Engineer: The target is the dinitrogenase iron-molybdenum cofactor biosynthesis protein from Desulfovibrionaceae, possibly a single domain of it: MQQRILIPILDNEIAPRFDLATDVLIISLVWVDGKIVDREDKVVVLDHPSPEAVCRLVIVHTVNTVICGGIEGEYYDFLVWKGAEVIDDVVGSTADAMSVLLAGELESGMILQRGDSW

The starting nanobody, numbered sequentially along its chain, is: QVQLQESGGGSVQPGGSLTLSCAASGYTSGLFLMGWFRQAPGKENEGVAAITLNNGRLTYADSVKGRFTISRDNAKDTVYLRMNSLKPEDTAIYYCASKGPFKSGLGNGWYWGQGTQVTVSS

In silico complex, binder last:
């Protein structure tokens, strides 16, 4: 069973703006018996910012979950209409976002910081 | 998981109205979409109307805008589709659908009702 996560990025961070990102991280996970047995990370680089192109990547790659920063409602609603979960307004590194997502705890509006407080 | 039960289908003449309802039960707390899809004979499924559950925003197919209204009763986990000014091309099996997050071993997160027939003919 495959799970695909798409994250518009700036370096190793979640891009602050969905509509301005040019680098798009796509993480493919393979699940067997409730465990991840394979992971492939791929970065797609756009020639210029194009939220329409990012939305197309979600469709073409059958993405289950989009993790992003700020996103305009038009693109949010389109992605949801196509069956993608959109977890927006997230601030932090892609690594932290994936850890929190796989723990079942990632929610829209989270600010992810190393060394989380108790 | 999520179980969906449709009702309200039937036969009407062109220009008539019907209201479909869909009750959701089971583990509904993770759902981010509820809505309606339809399949006419010999055609693919198409989205009709949906509610984005975390913000309440409504989305409609262009072919039904201004004629159909989707609404939700949060207290009952029930979604309604009020269909006005029905046309013969609206004839289809209407499916209630919901979408939740990916869960390994449970599928892609789509849940479907069994469908209810809507027939518009003179």
């Amino acid at each position: 069973m495959q799970q695909r996560i798409l994250i518009p990025i700036l370096d190793n961070e979640i891009a602050p703006r969905f509509d301005l990102a040019t680098d798009v991280l796509i993480i493919s996970l393979v699940w067997v018996d409730g465990k991840i047995v394979d992971r492939e990370d791929k970065v797609v680089v756009l020639d210029h910012p194009s939220p329409e192109a990012v939305c197309r990547l979600v469709i073409v790659h059958t993405v289950n979950t989009v993790i992003c920063g700020g996103i305009e409602g038009e693109y949010y609603d389109f992605l949801v209409w196509k069956g993608a979960e959109v977890i927006d307004d997230v601030v932090g590194s892609t690594a932290d976002a994936m850890s929190v997502l796989l723990a079942g705890e990632l929610e829209s509006g989270m600010i992810l910081q190393r060394g989380d407080s108790w | 998981q999520v179980q969906l039960q449709e009702s309200g289908g039937g036969s009407v003449q062109p220009g008539g109205s019907l209201t479909l309802s869909c009750a959701a039960s089971g583990y509904t707390s993770g759902l981010f979409l509820m809505g309606w899809f339809r399949q006419a004979p010999g055609k693919e499924n198409e989205g009709v109307a949906a509610i984005t559950l975390n913000n309440g925003r409504l989305t409609y197919a262009d072919s039904v805008k201004g004629r159909f209204t989707i609404s939700r009763d949060n207290a009952k986990d029930t979604v309604y589709l009020r269909m006005n000014s029905l046309k013969p091309e609206d004839t289809a099996i209407y499916y209630c659908a919901s979408k939740g997050p990916f869960k390994s071993g449970l599928g892609n997160g789509w849940y479907w009702g069994q469908g209810t027939q809507v027939t518009v003919s003179s």

Analyst: All structures and outcomes here are computed, and none is confirmed by experiment.

Engineer: Round 1 mutates the binder's T to I at position 52, in CDR2. The threonine only grazes the target's Y76 and V80. What happens?

Analyst: The mutation is computed to be favorable, so this variant becomes the template, the best design so far. I52 rests against the target's helical D77 and V80, and the binder's N55 gains a hydrogen bond to D77. The larger, nonpolar side chain probably fills space that threonine leaves open.

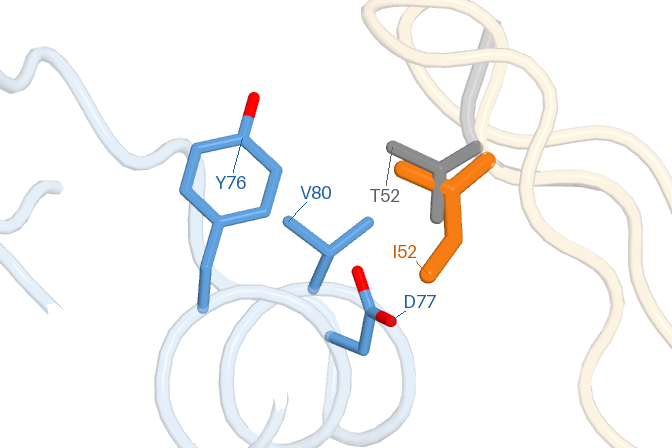
T to I at position 52 beside Y76, D77 and V80, with the old side chain gray, the new one orange and target residues blue. Dashes in these pictures mark polar contacts in a single prediction; some don't hold up in repeat predictions, and the text doesn't count them.

Engineer: Round 2 combines I to Y at position 52 with R to S at position 57. Both CDR2 residues touch the target's D77, the arginine through a salt bridge, and I52 also meets V80.

Analyst: Together they are computed to be strongly unfavorable, and the binder cannot be placed reliably. Tyrosine may crowd the helix, and serine cannot form a salt bridge, but the two effects are inseparable here.

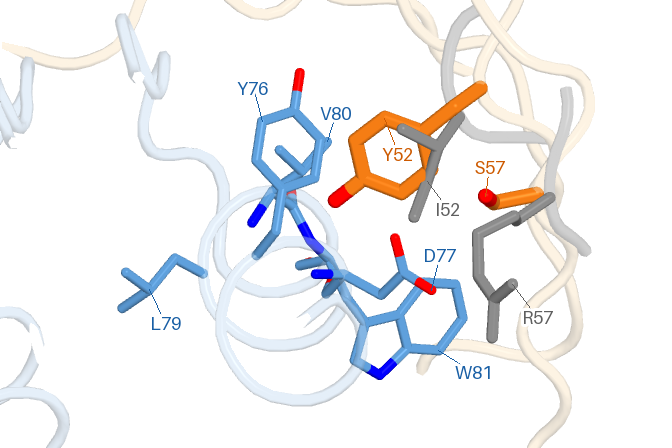
I to Y at position 52 and R to S at position 57, laid onto the earlier pose near target Y76, D77, V80 and W81.

Engineer: Round 3 is P to T at position 101, in CDR3, where proline lies against the target's E85.

Analyst: That is computed to be unfavorable. Threonine hardly reaches E85, and contacts shift elsewhere. The binder's F37, R57 and T59 gain contacts with the target's W81, Y76 and D77, respectively, while its F32 loses V80 and G83 and its I52 loses D77. This mixed exchange does not explain the result.

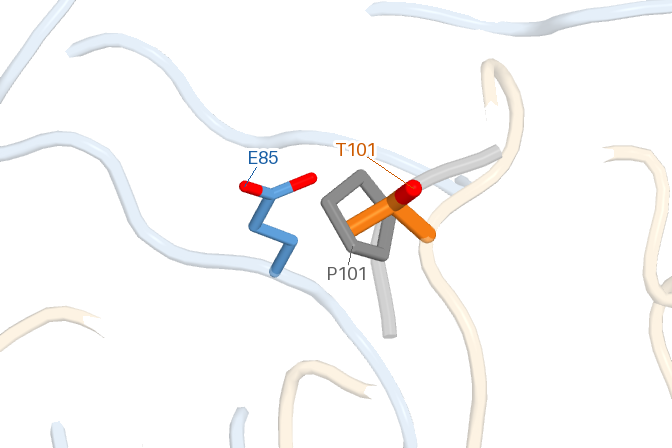
P to T at position 101, next to target E85.

Engineer: In round 4 we have F to I at position 32. This CDR1 ring covers the target's V80, G83, A84 and E85.

Analyst: The change is computed to be unfavorable. Isoleucine keeps only V80 and E85. The binder's K99 also loses its hydrogen bond to the target's G83 backbone, and its P101 comes away from E85. A branched side chain apparently covers this patch less well than a flat ring.

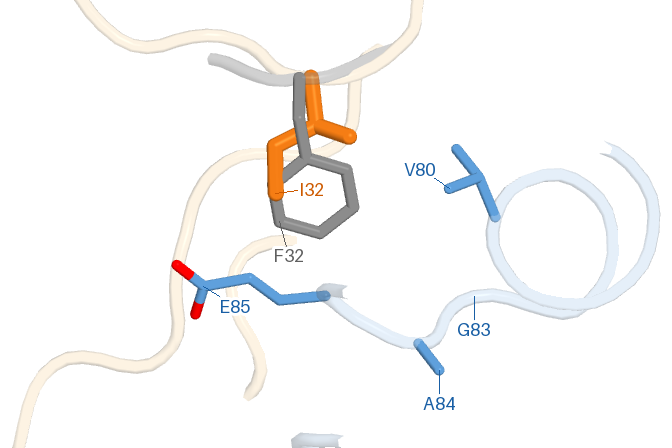
F to I at position 32, with target V80, G83, A84 and E85.

Engineer: What about round 5, L to Y at position 33? The leucine, also in CDR1, touches the target's V80.

Analyst: It is computed to be neutral, and the template keeps leucine. Tyrosine reaches the target's W81 as well as V80, so there seems to be room for a ring, though the added contact brings no clear benefit.

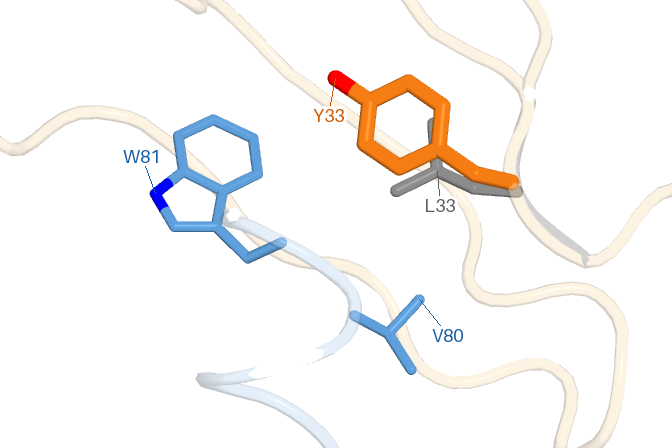
L to Y at position 33, beside target V80 and W81.

Engineer: Round 6 changes F to Q at position 102. This CDR3 phenylalanine sits against the target's M1, Q3, W31 and N64.

Analyst: Glutamine is computed to be highly unfavorable. It makes hydrogen bonds to the target's Q2 backbone and to N64, which it still lies against, but gives up M1, Q3 and W31. Those polar bonds probably cannot repay the loss of a buried ring, since glutamine bonds just as readily to water.

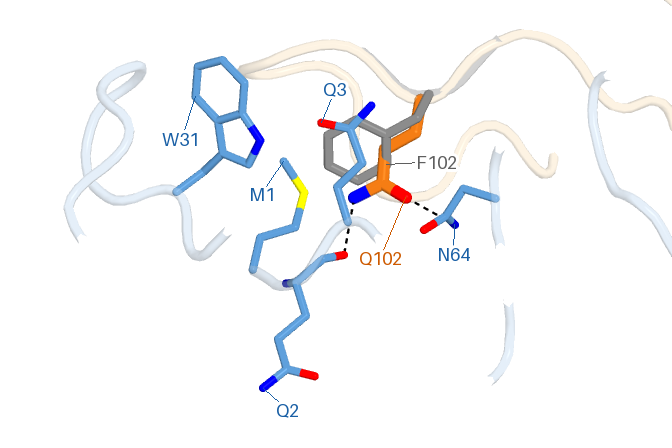
F to Q at position 102, among target M1, Q2, Q3, W31 and N64.

Engineer: Round 7 returns to the proline against the target's E85, with P to S at position 101.

Analyst: This one is computed to be favorable, and S101 joins I52 in the template. Serine only brushes E85. As with threonine, the binder's F37 gains the target's W81, R57 gains Y76 and T59 hydrogen-bonds to D77, while F32 and I52 lose the same contacts as before. The contacts therefore do not explain the opposite outcomes. Perhaps the loop accommodates a small, unbranched residue more easily.

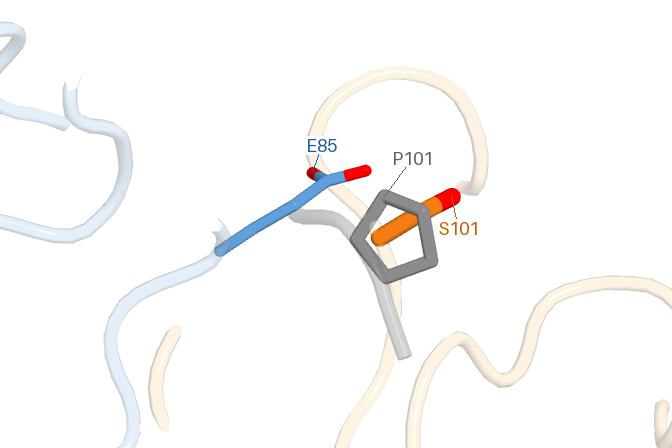
P to S at position 101, next to target E85.

Engineer: Round 8 is K to N at position 99, in CDR3. The lysine lies along the target's G83 and hydrogen-bonds to its backbone.

Analyst: The substitution is computed to be unfavorable. Asparagine preserves the hydrogen bond but loses the packing, which suggests that lysine's long carbon chain is useful against this target loop.

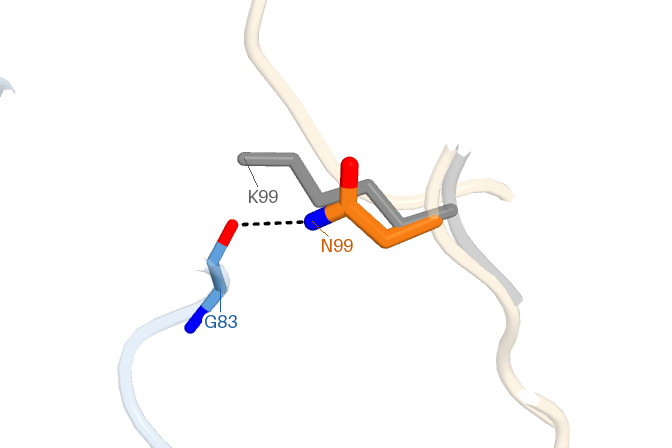
K to N at position 99, with target G83.

Engineer: For round 9, take G to S at position 107, a CDR3 residue that scarcely meets the target's M1.

Analyst: The effect is computed to be neutral, so glycine stays. Serine is just as peripheral. The binder's neighboring N108 trades its hydrogen bond and packing with the target's N64 for a hydrogen bond to the Q2 backbone, seemingly an even exchange.

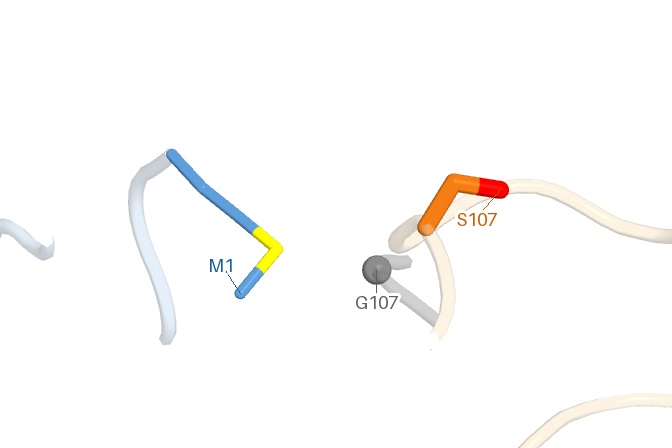
G to S at position 107, near target M1.

Engineer: Round 10 pairs T to E at position 59 with F to V at position 102. T59, in CDR2, hydrogen-bonds to the target's D77 and touches W81. In the current template, F102 nestles among the target's Q3, I5, L29, L101 and L102, and its backbone hydrogen-bonds to E85.

Analyst: The pair is computed to be very unfavorable. E59 touches the target's Y76 but puts a negative charge near D77, and V102 reaches only Q3 and N64. The binder's N54 and S101 gain hydrogen bonds to the target's E85, while R57 loses its D77 salt bridge and N108 its packing with N64. Charge repulsion and a vacated hydrophobic pocket are both plausible causes.

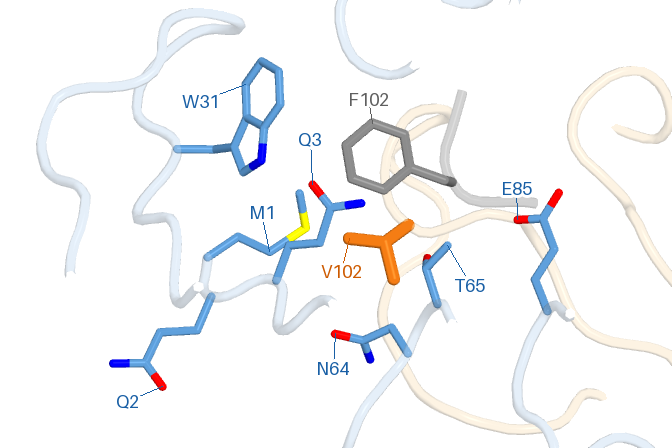
F to V at position 102, with target residues including Q3, W31, N64 and E85.

Engineer: Round 11 is F to Y at position 32, where the ring now rests on the target's A84 and E85.

Analyst: Adding the hydroxyl is computed to be unfavorable. Tyrosine keeps E85 and hydrogen-bonds to the target's V86 backbone, but loses A84. Satisfying the hydroxyl may pull the ring from its preferred seat.

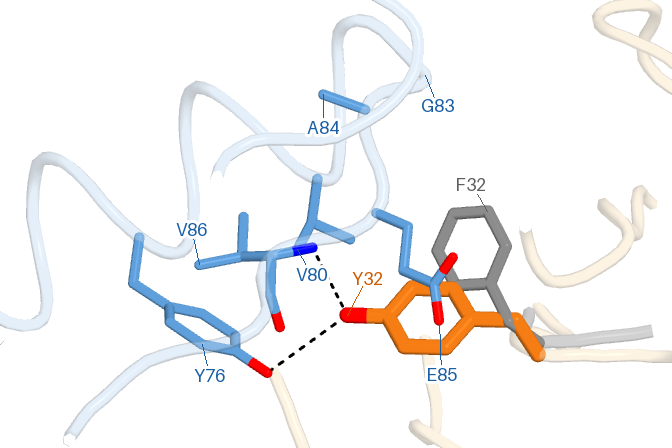
F to Y at position 32, near target A84, E85 and V86.

Engineer: And round 12, F to D at position 32, replacing that same ring on the target's A84 and E85?

Analyst: Aspartate is computed to be severely unfavorable, leaving no trustworthy binding arrangement. It likely removes nonpolar cover while bringing a negative charge toward E85.

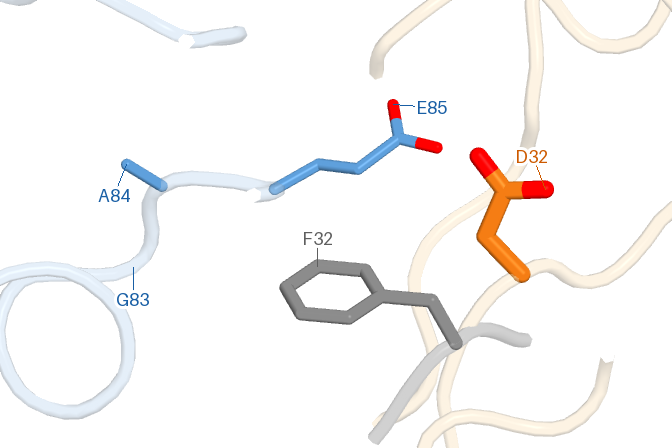
F to D at position 32, with target G83, A84 and E85.

Engineer: Round 13 swaps R to K at position 57. The arginine leans on the target's Y76 and forms a salt bridge with D77.

Analyst: Although the charge is retained, this is computed to be strongly unfavorable. Lysine still touches Y76, but the salt bridge disappears. Arginine's longer reach and broad guanidinium group probably allow a pairing that lysine cannot make here.

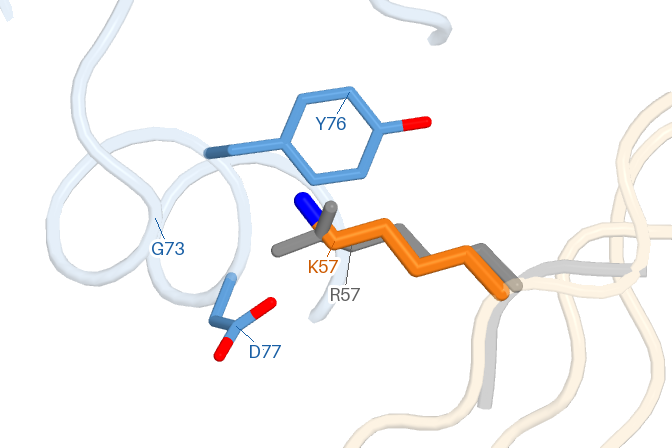
R to K at position 57, beside target Y76 and D77.

Engineer: Round 14 brings F to V at position 32 and N to D at position 108. F32 covers the target's A84 and E85, while N108 touches N64 and hydrogen-bonds to it.

Analyst: The combination is computed to be markedly unfavorable, with no dependable placement of the binder. Losing the ring fits the earlier results at position 32, but aspartate also removes a hydrogen-bond donor and adds charge, so either could contribute.

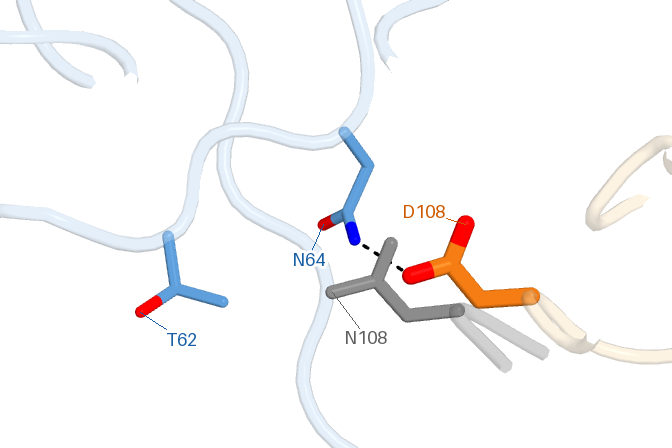
N to D at position 108, near target T62 and N64.

Engineer: Round 15 has S to Y at position 101 and F to I at position 102. S101 skims the target's E85, and F102 occupies the pocket of Q3, I5, L29, L101 and L102, with its backbone bonded to E85.

Analyst: These are computed to be deeply unfavorable, and the binder's position becomes uncertain. Tyrosine may be too bulky for the loop, or isoleucine may fill the pocket poorly. Neither is tested alone.

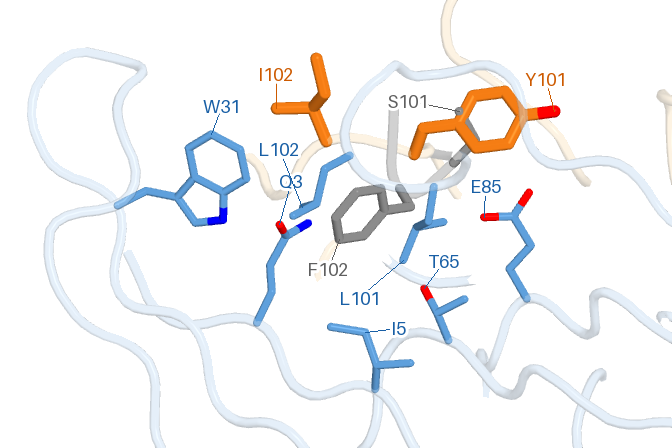
S to Y at position 101 and F to I at position 102, laid onto the earlier pose near target Q3, I5, E85, L101 and L102.

Engineer: Round 16 joins N to R at position 54 with K to G at position 103. N54, in CDR2, has no consistent target contact, and K103, in CDR3, touches the target's G104.

Analyst: The two together are computed to be favorable, and both enter the template. R54 lies against the target's E107 and forms a salt bridge with it, while G103 lightly brushes Q3 and W31. The binder's F102 gains the target's W31, and R57 switches its salt bridge from D77 to D88. Its N108 gains a hydrogen bond to the target's Q2 backbone but loses packing with N64. The new charge pair may help, as may glycine letting the loop settle, but neither mutation can be credited alone.

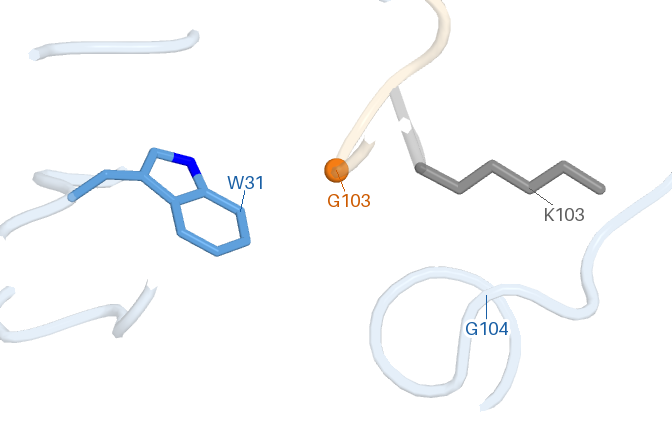
K to G at position 103, with target W31 and G104.

Engineer: Which design comes out best overall?

Analyst: That one, carrying I52, R54, S101 and G103. It is computed to be much more favorable than the start, with a confidently predicted interface. Its sequence is: QVQLQESGGGSVQPGGSLTLSCAASGYTSGLFLMGWFRQAPGKENEGVAAIILRNGRLTYADSVKGRFTISRDNAKDTVYLRMNSLKPEDTAIYYCASKGSFGSGLGNGWYWGQGTQVTVSS

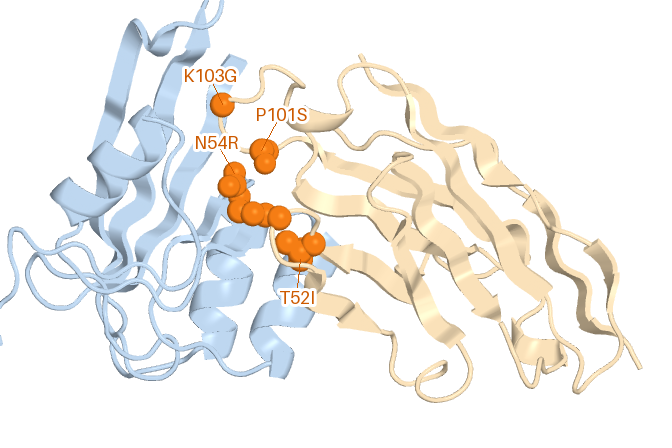
The whole final complex, with the target pale blue, the binder pale orange and the side chains that differ from the start as orange spheres.

Engineer: So what does this target want from a binder?

Analyst: The predictions favor phenylalanine at two binder positions. F102 fills a largely hydrophobic pocket formed by the target's Q3, I5, L29, W31, L101 and L102, and F32 covers A84 and E85. Every variant replacing either ring is computed to be unfavorable.

Toward the target's acidic residues, they favor arginine at binder position 57, paired with D77 or D88, and, less certainly, at 54, paired with E107. The binder's T59 hydrogen-bonds to D77 and joins F37 and A50 around the target's W81. Isoleucine is preferred to threonine at 52, although it does not remain a main contact.

In CDR3, they favor long K99 alongside W110 at the target's G83, and small S101, which ends up hydrogen-bonded to E85. G103 is supported only together with R54, and N108 supplies hydrogen bonds to the target's Q2 and N64. Binder positions 33 and 107 tolerate the mutations tried.

The predictions argue against acidic side chains facing the target's D77 or E85, against lysine as a stand-in for R57, and against trading a well-seated ring for an extra hydrogen bond.